# Side-chain substitutions in a minibinder for a thioredoxin family protein

The target is a thioredoxin family protein from a Deltaproteobacteria bacterium.

Target sequence: MQSLNNHSFFHTLEAPGASGLVVFTKPGCGACRHVKALLLALAADIPAPLYELNVEESPGVAAELDVFHLPAMFLFRDGALWGELHAEARREALLAAIEAAWRSV

Starting minibinder sequence: NIEELRRKIIKILVEAFLKELKKKAKNLTTKEIATISIKFLTILQAIAIDNPELRKKIRKLQEVVRESQKLPPEEAVERISEDFEKFINN

This is the structural model for those sequences.
């Protein structure tokens, strides 16, 4: 899972044709570690690269996207913010949420 | 200054895009209209990438375009044109 920061986040995810699923995290966040482990286990089934952003290292990015609770997950497709993912931290729930967001109009 | 030049470039690009969209929309589905409009907005995002306020406004336009897929083609073009024109005139 590649780390992004305030210098790379928008250049990576909002470039033409870009895609990514990014998880917002902080050190010491047990729920963040759990979701990261689930996403890594699902990586082959996810149609986009996986990224992480540490909100303590890059608070400006978190503020721009109105991230108030962690972990937060965002899907980018075709260089556009496609949606925030809301799902239980379970394999099937995460995959279903990712597929639904990916297919959304 | 650099921000005034950026706004002029964006205005020219948006006006040209809307002119071409209105011509082509007669032969496009609403999904195709949204696809080309998202591709265009991503190019604008590259121009605006270092300006947080412009990034946010362009993201809002991307959302409008995605939501317009619920509309018939003529209404989708009207909605897109209206919001894009507001963006460049504000």
């Amino acid at each position: 899972m590649q780390s992004l920061n305030n210098h790379s986040f928008f250049h990576t995810l909002e470039a033409p044709g870009a895609s990514g699923l990014v998880v917002f995290t902080k050190p010491g966040c047990g729920a963040c570690r759990h979701v990261k482990a689930l996403l890594l286990a699902l990586a082959a089934d996810i149609p986009a690269p996986l990224y992480e952003l540490n909100v303590e290292e890059s608070p400006g990015v978190a503020a721009e996207l109105d991230v108030f609770h962690l972990p937060a997950m965002f899907l980018f497709r075709d260089g556009a913010l496609w949606g925030e993912l809301h799902a239980e931290a379970r394999r099937e729930a995460l995959l279903a949420a990712i597929e639904a967001a990916w297919r959304s109009v | 200054n650099i921000e005034e030049l950026r706004r002029k470039i964006i205005k020219i690009l948006v006006e040209a895009f809307l002119k071409e969209l209105k011509k082509k929309a007669k032969n496009l589905t609403t999904k195709e209209i949204a696809t080309i409009s998202i591709k265009f907005l991503t190019i604008l995002q590259a121009i605006a990438i270092d300006n947080p306020e412009l990034r946010k406004k362009i993201r809002k336009l991307q959302e409008v375009v995605r939501e317009s897929q619920k509309l018939p083609p003529e209404e989708a073009v009207e909605r897109i044109s209206e919001d894009f024109e507001k963006f460049i005139n504000n």

All structures and outcomes here are computed predictions, and none has been checked by experiment.

## I38V/Q69R

Binder I38, in helix 2, grazes target D78 and A80, while Q69, in helix 3, rests against target V105. The variant is predicted to impair binding. R69 shifts onto target W82, which V38 only brushes, and binder Q45 and R66 lose their packing on target E14 and V105, respectively. Either substitution could be responsible.

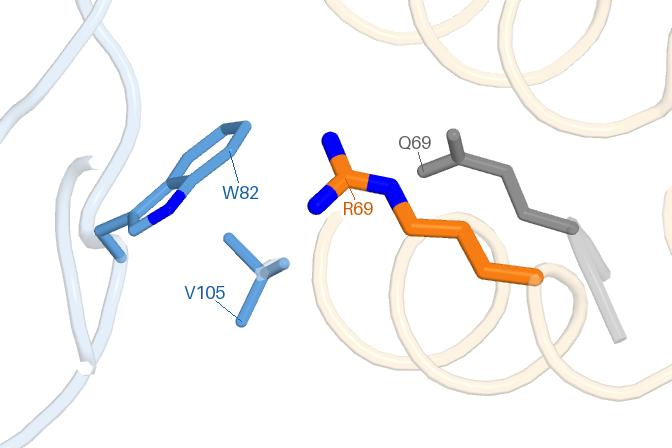
Q69R near target W82 and V105, with the old side chain gray, the new one orange and target residues blue. These views use one predicted model apiece and draw its polar contacts as dashes; a bond that most other predictions lack is treated as absent in the text.

## P52K/Q69F

Binder P52, early in helix 3, skims target E64, and Q69 lies against V105. Predicted affinity is essentially unchanged, so the starting design remains the parent sequence. K52 packs against E64 and F69 keeps the V105 contact, suggesting that both positions have some latitude.

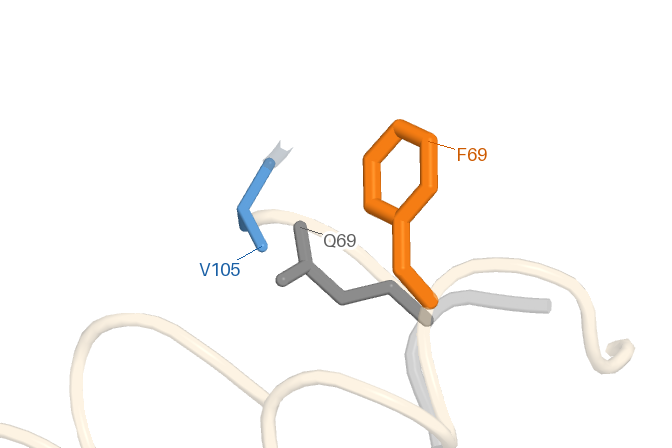
Q69F beside target V105.

## I49Q/Q62R

Binder I49, in a loop, covers target F10 and H11, and Q62, in helix 3, meets target A80. The result is a predicted loss, with no reliable placement of the binder. Glutamine may suit the aromatic patch less well than isoleucine, or arginine may crowd A80.

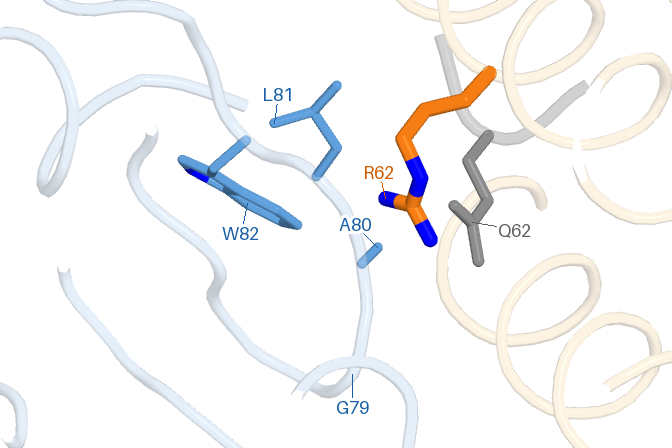
Q62R with target G79, A80, L81 and W82.

## T35L/T42V

In helix 2, binder T35 has no lasting target contact, while T42 sits on target P16 and G79 and hydrogen-bonds to the D78 backbone. The pair is expected to enhance affinity and becomes the parent sequence.

L35 reaches target V105, V42 adds A80 to the P16 and G79 contacts, and binder A46 settles against P16. Valine resembles threonine in shape but has a methyl in place of the hydroxyl. The added nonpolar packing plausibly outweighs the loss of the D78 hydrogen bond and of one between binder R66 and the W82 backbone.

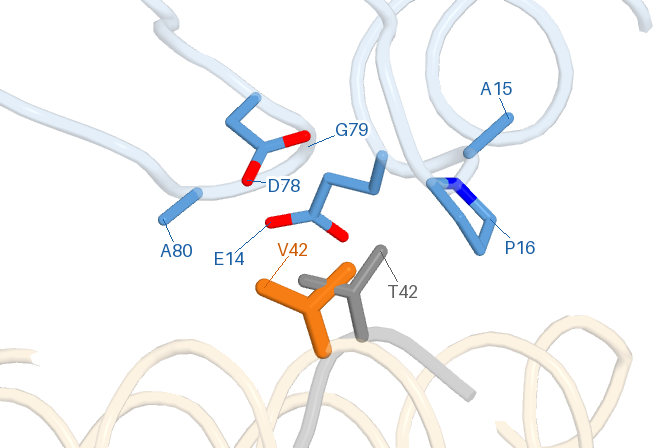
T42V with target E14, A15, P16, D78, G79 and A80.

## K31R

Binder K31, in helix 2, leans on target V105. Predicted affinity falls sharply, and the model finds no dependable binding arrangement. Since both residues are positive, shape may matter: the broad guanidinium group could fit poorly where lysine's slender chain lies. No contacts are available to confirm this.

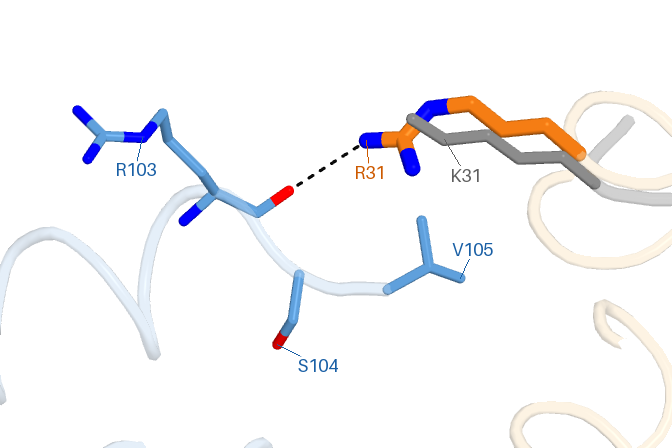
K31R near target R103, S104 and V105.

## R55Q/R66I

Binder R55, in helix 3, packs against target F10 and forms a salt bridge with E64. Farther along, R66 lies on target W82 and V105 and hydrogen-bonds to the L81 backbone. The variant is predicted to destabilize the complex severely, leaving its geometry uncertain. Glutamine cannot form a salt bridge and isoleucine's side chain cannot donate a hydrogen bond, so either could contribute.

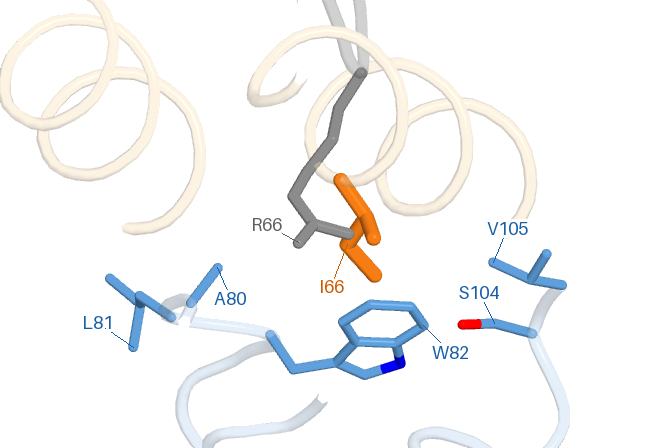
R66I with target A80, L81, W82, S104 and V105.

## L35Y/Q45H

Binder L35 contacts target V105, and Q45, also in helix 2, both packs against and hydrogen-bonds to target E14. A large predicted loss follows. H45 preserves both interactions, but Y35 only grazes D78 and V105, and binder V42 loses its packing on P16, G79 and A80. One of the new rings may displace the helix.

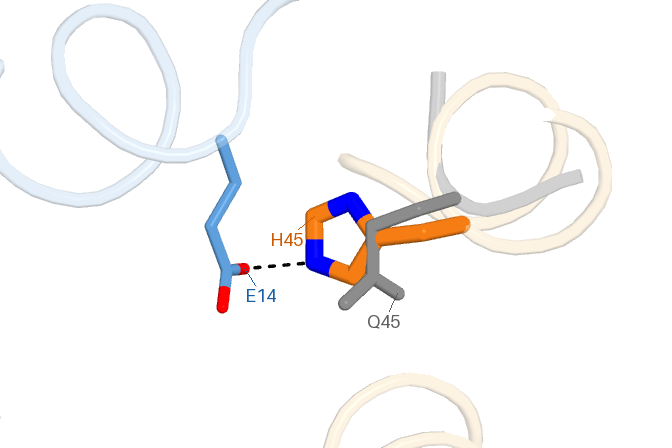
Q45H beside target E14.

## Q69K/K86E

In the parent sequence, Q69 packs against target V105 and hydrogen-bonds to its backbone, while binder K86, in helix 4, has no persistent target contact. These substitutions are expected to reduce affinity. K69 stays on V105 but bonds to the S104 backbone instead, and binder A46 and R66 lose their packing on P16 and V105, respectively. E86 makes no contact, though its reversed charge could act indirectly.

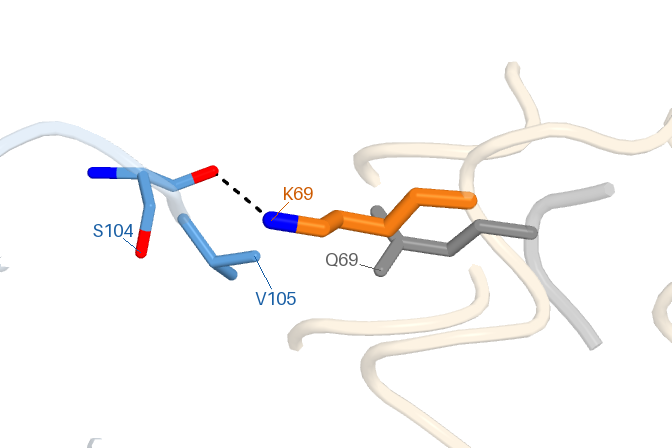
Q69K with target S104 and V105.

## V65A

Binder V65, in helix 3, does not steadily touch the target. Alanine is predicted to improve binding and is carried forward. The contacts do not explain this: A65 also stays clear, and both the A46 packing on P16 and the Q69 hydrogen bond to V105 disappear. Alanine's greater helix propensity may help.

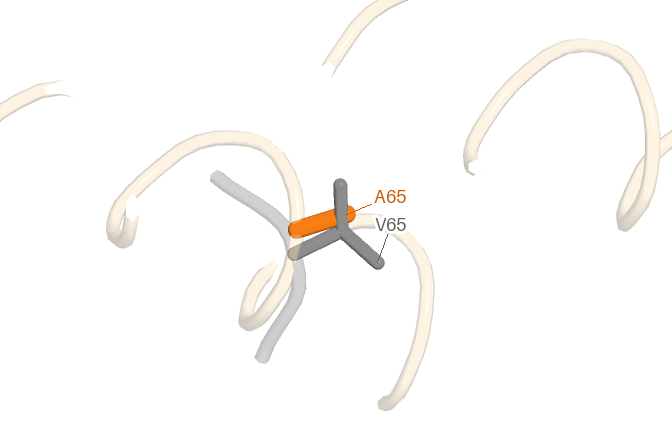
V65A, with no target residue close enough to draw.

## I38L/I49W/Q69M

Binder I38 now packs against target W82, I49 against F10 and H11, and Q69 against V105. Predicted affinity falls steeply. L38 and M69 keep their partners, but W49 leaves the aromatic patch, perhaps because it is too bulky. Binder Q45 and R66 also lose their packing on E14 and V105. New hydrogen bonds from binder Q62 and R66 to the L81 and W82 backbone evidently do not compensate.

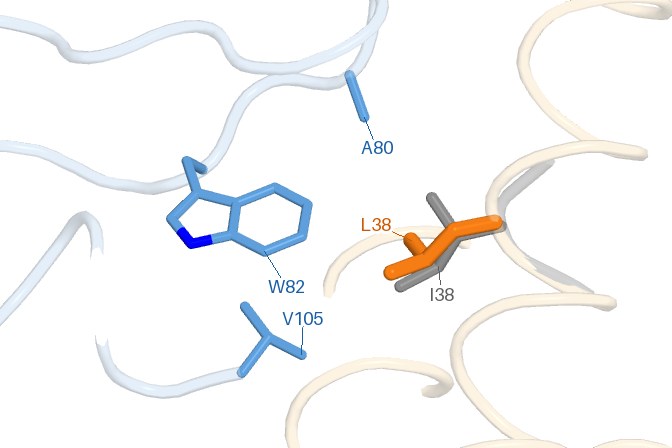
I38L with target A80, W82 and V105.

## A34I/E85L/I88V

Binder A34, in helix 2, and E85 and I88, in helix 4, all lack stable target contacts. Together the substitutions give a predicted gain and form the new parent sequence.

I34 takes over from L35 against target V105. Binder R66 trades its L81 hydrogen bond for bonds to the W82 backbone and S104, and Q69 swaps packing on V105 for a bond to its backbone. Isoleucine's longer nonpolar reach is a plausible cause, but L85 and V88, still out of contact, could help through the binder's fold.

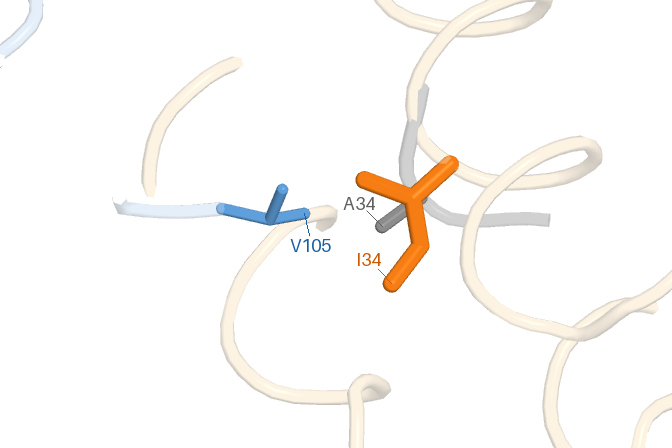
A34I beside target V105.

## I38P/Q69E

Binder I38 rests on target W82, and Q69 hydrogen-bonds to the V105 backbone. The pair is predicted to impair binding substantially. P38 still meets W82, but E69 scarcely reaches V105, and binder V42 exchanges target A80 for A15. Proline may distort helix 2, and glutamate may be repelled by the terminal carboxylate of V105, where the modelled chain ends.

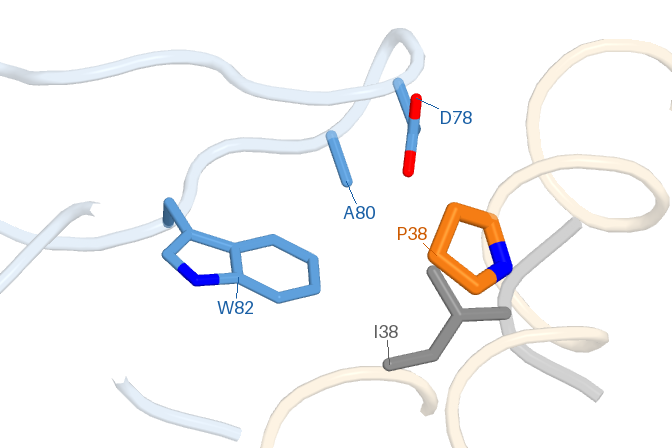
I38P with target D78, A80 and W82.

## K31Y/L35W/P52M

Binder K31 contacts target V105, L35 now lies on W82, and P52 brushes E64. This variant is expected to reduce affinity greatly. Y31 keeps V105, W35 spreads across R77, D78 and W82, and M52 packs against E64. Elsewhere, binder Q45 loses its packing on E14, and R59 shifts its packing from L65 to E64. The larger side chains may pull the interface out of register despite making contacts of their own.

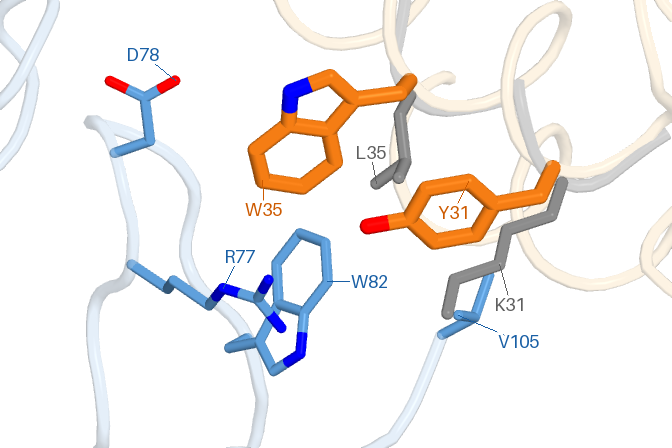
L35W and K31Y with target R77, D78, W82 and V105.

## R55F/Q69A

Binder R55 joins target F10 and E64, and Q69 bonds to the V105 backbone. The outcome is a large predicted loss, with no trustworthy model of the complex. Phenylalanine could in principle pack against F10, but neither new side chain can supply the polar interaction it replaces.

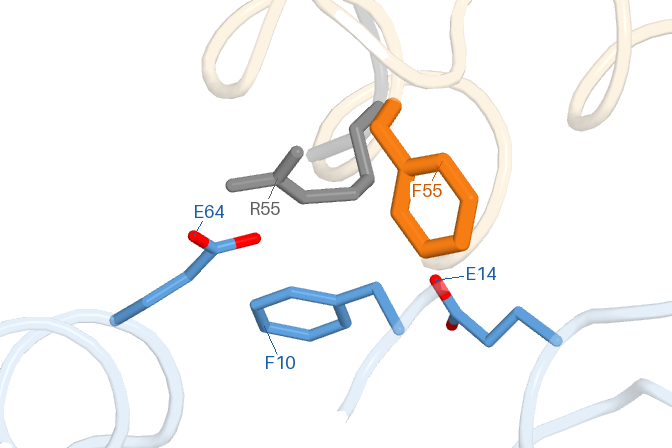
R55F with target F10, E14 and E64, the variant overlaid on the earlier design's pose.

## R55L/R66L/Q69G

Binder R55 engages target F10 and E64, R66 engages W82, S104 and V105, and Q69 bonds to V105. These substitutions are predicted to destabilize the complex heavily, and no convincing pose emerges. Leucines probably cannot replace the reach and polar ends of the arginines, and glycine may weaken helix 3.

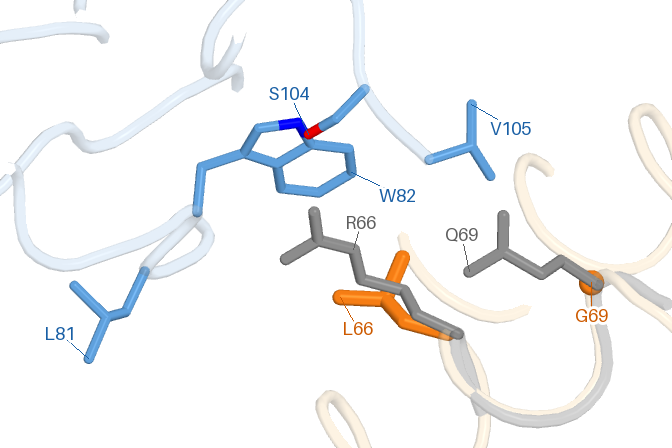
R66L and Q69G with target L81, W82, S104 and V105, the variant overlaid on the earlier design's pose.

## P52A

Binder P52 makes only glancing contact with target E64. Predicted affinity holds about level, and the parent sequence stays. A52 is similarly peripheral, and binder L35 regains contact with V105. Proline appears dispensable here.

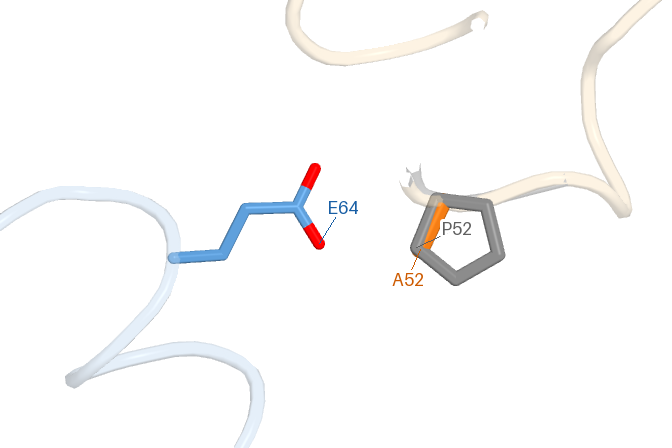
P52A near target E64.

## What this target favors

The best design carries A34I/T35L/T42V/V65A/E85L/I88V. Its predicted binding is far better than that of the starting design, and its interface is modelled with confidence.

Final sequence: NIEELRRKIIKILVEAFLKELKKKAKNLTTKEIILISIKFLVILQAIAIDNPELRKKIRKLQEVARESQKLPPEEAVERISEDFLKFVNN

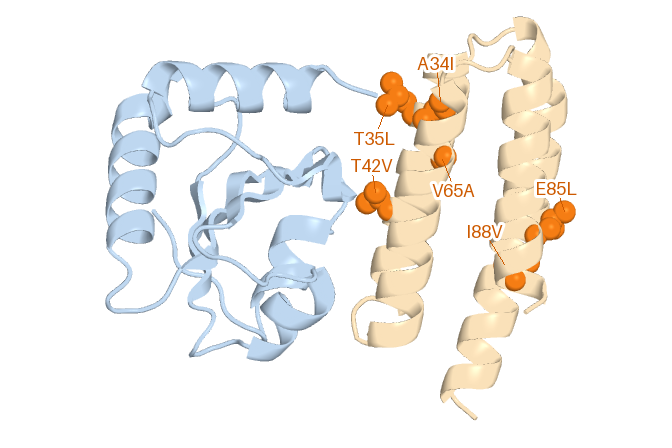
The final complex, with the target pale blue, the binder pale orange and side chains that differ from the start as orange spheres.

The predictions favor medium-sized aliphatic side chains along helix 2 and the following loop: binder I34 on target V105, L35 and I38 on W82, V42 on P16, G79 and A80, and I49 on F10 and H11. They also favor lysine over arginine at position 31, and alanine over valine at position 65, away from the contact surface.

The favored design surrounds these with long polar residues that combine packing with salt bridges or hydrogen bonds. Binder R55 pairs with target E64, R59 with E14 and E64, Q45 with E14, and R66 with the W82 backbone and S104. Binder K56 and Q62 add packing on E64 and A80. Position 52 appears tolerant, and position 69 accepts phenylalanine as well as glutamine in the one pairing tried.

The predictions disfavor variants that replace R55 or R66, put large aromatics at 35 or 49, introduce proline at 38, or place a charge at 69. Each of these came with other substitutions, so their individual costs remain uncertain.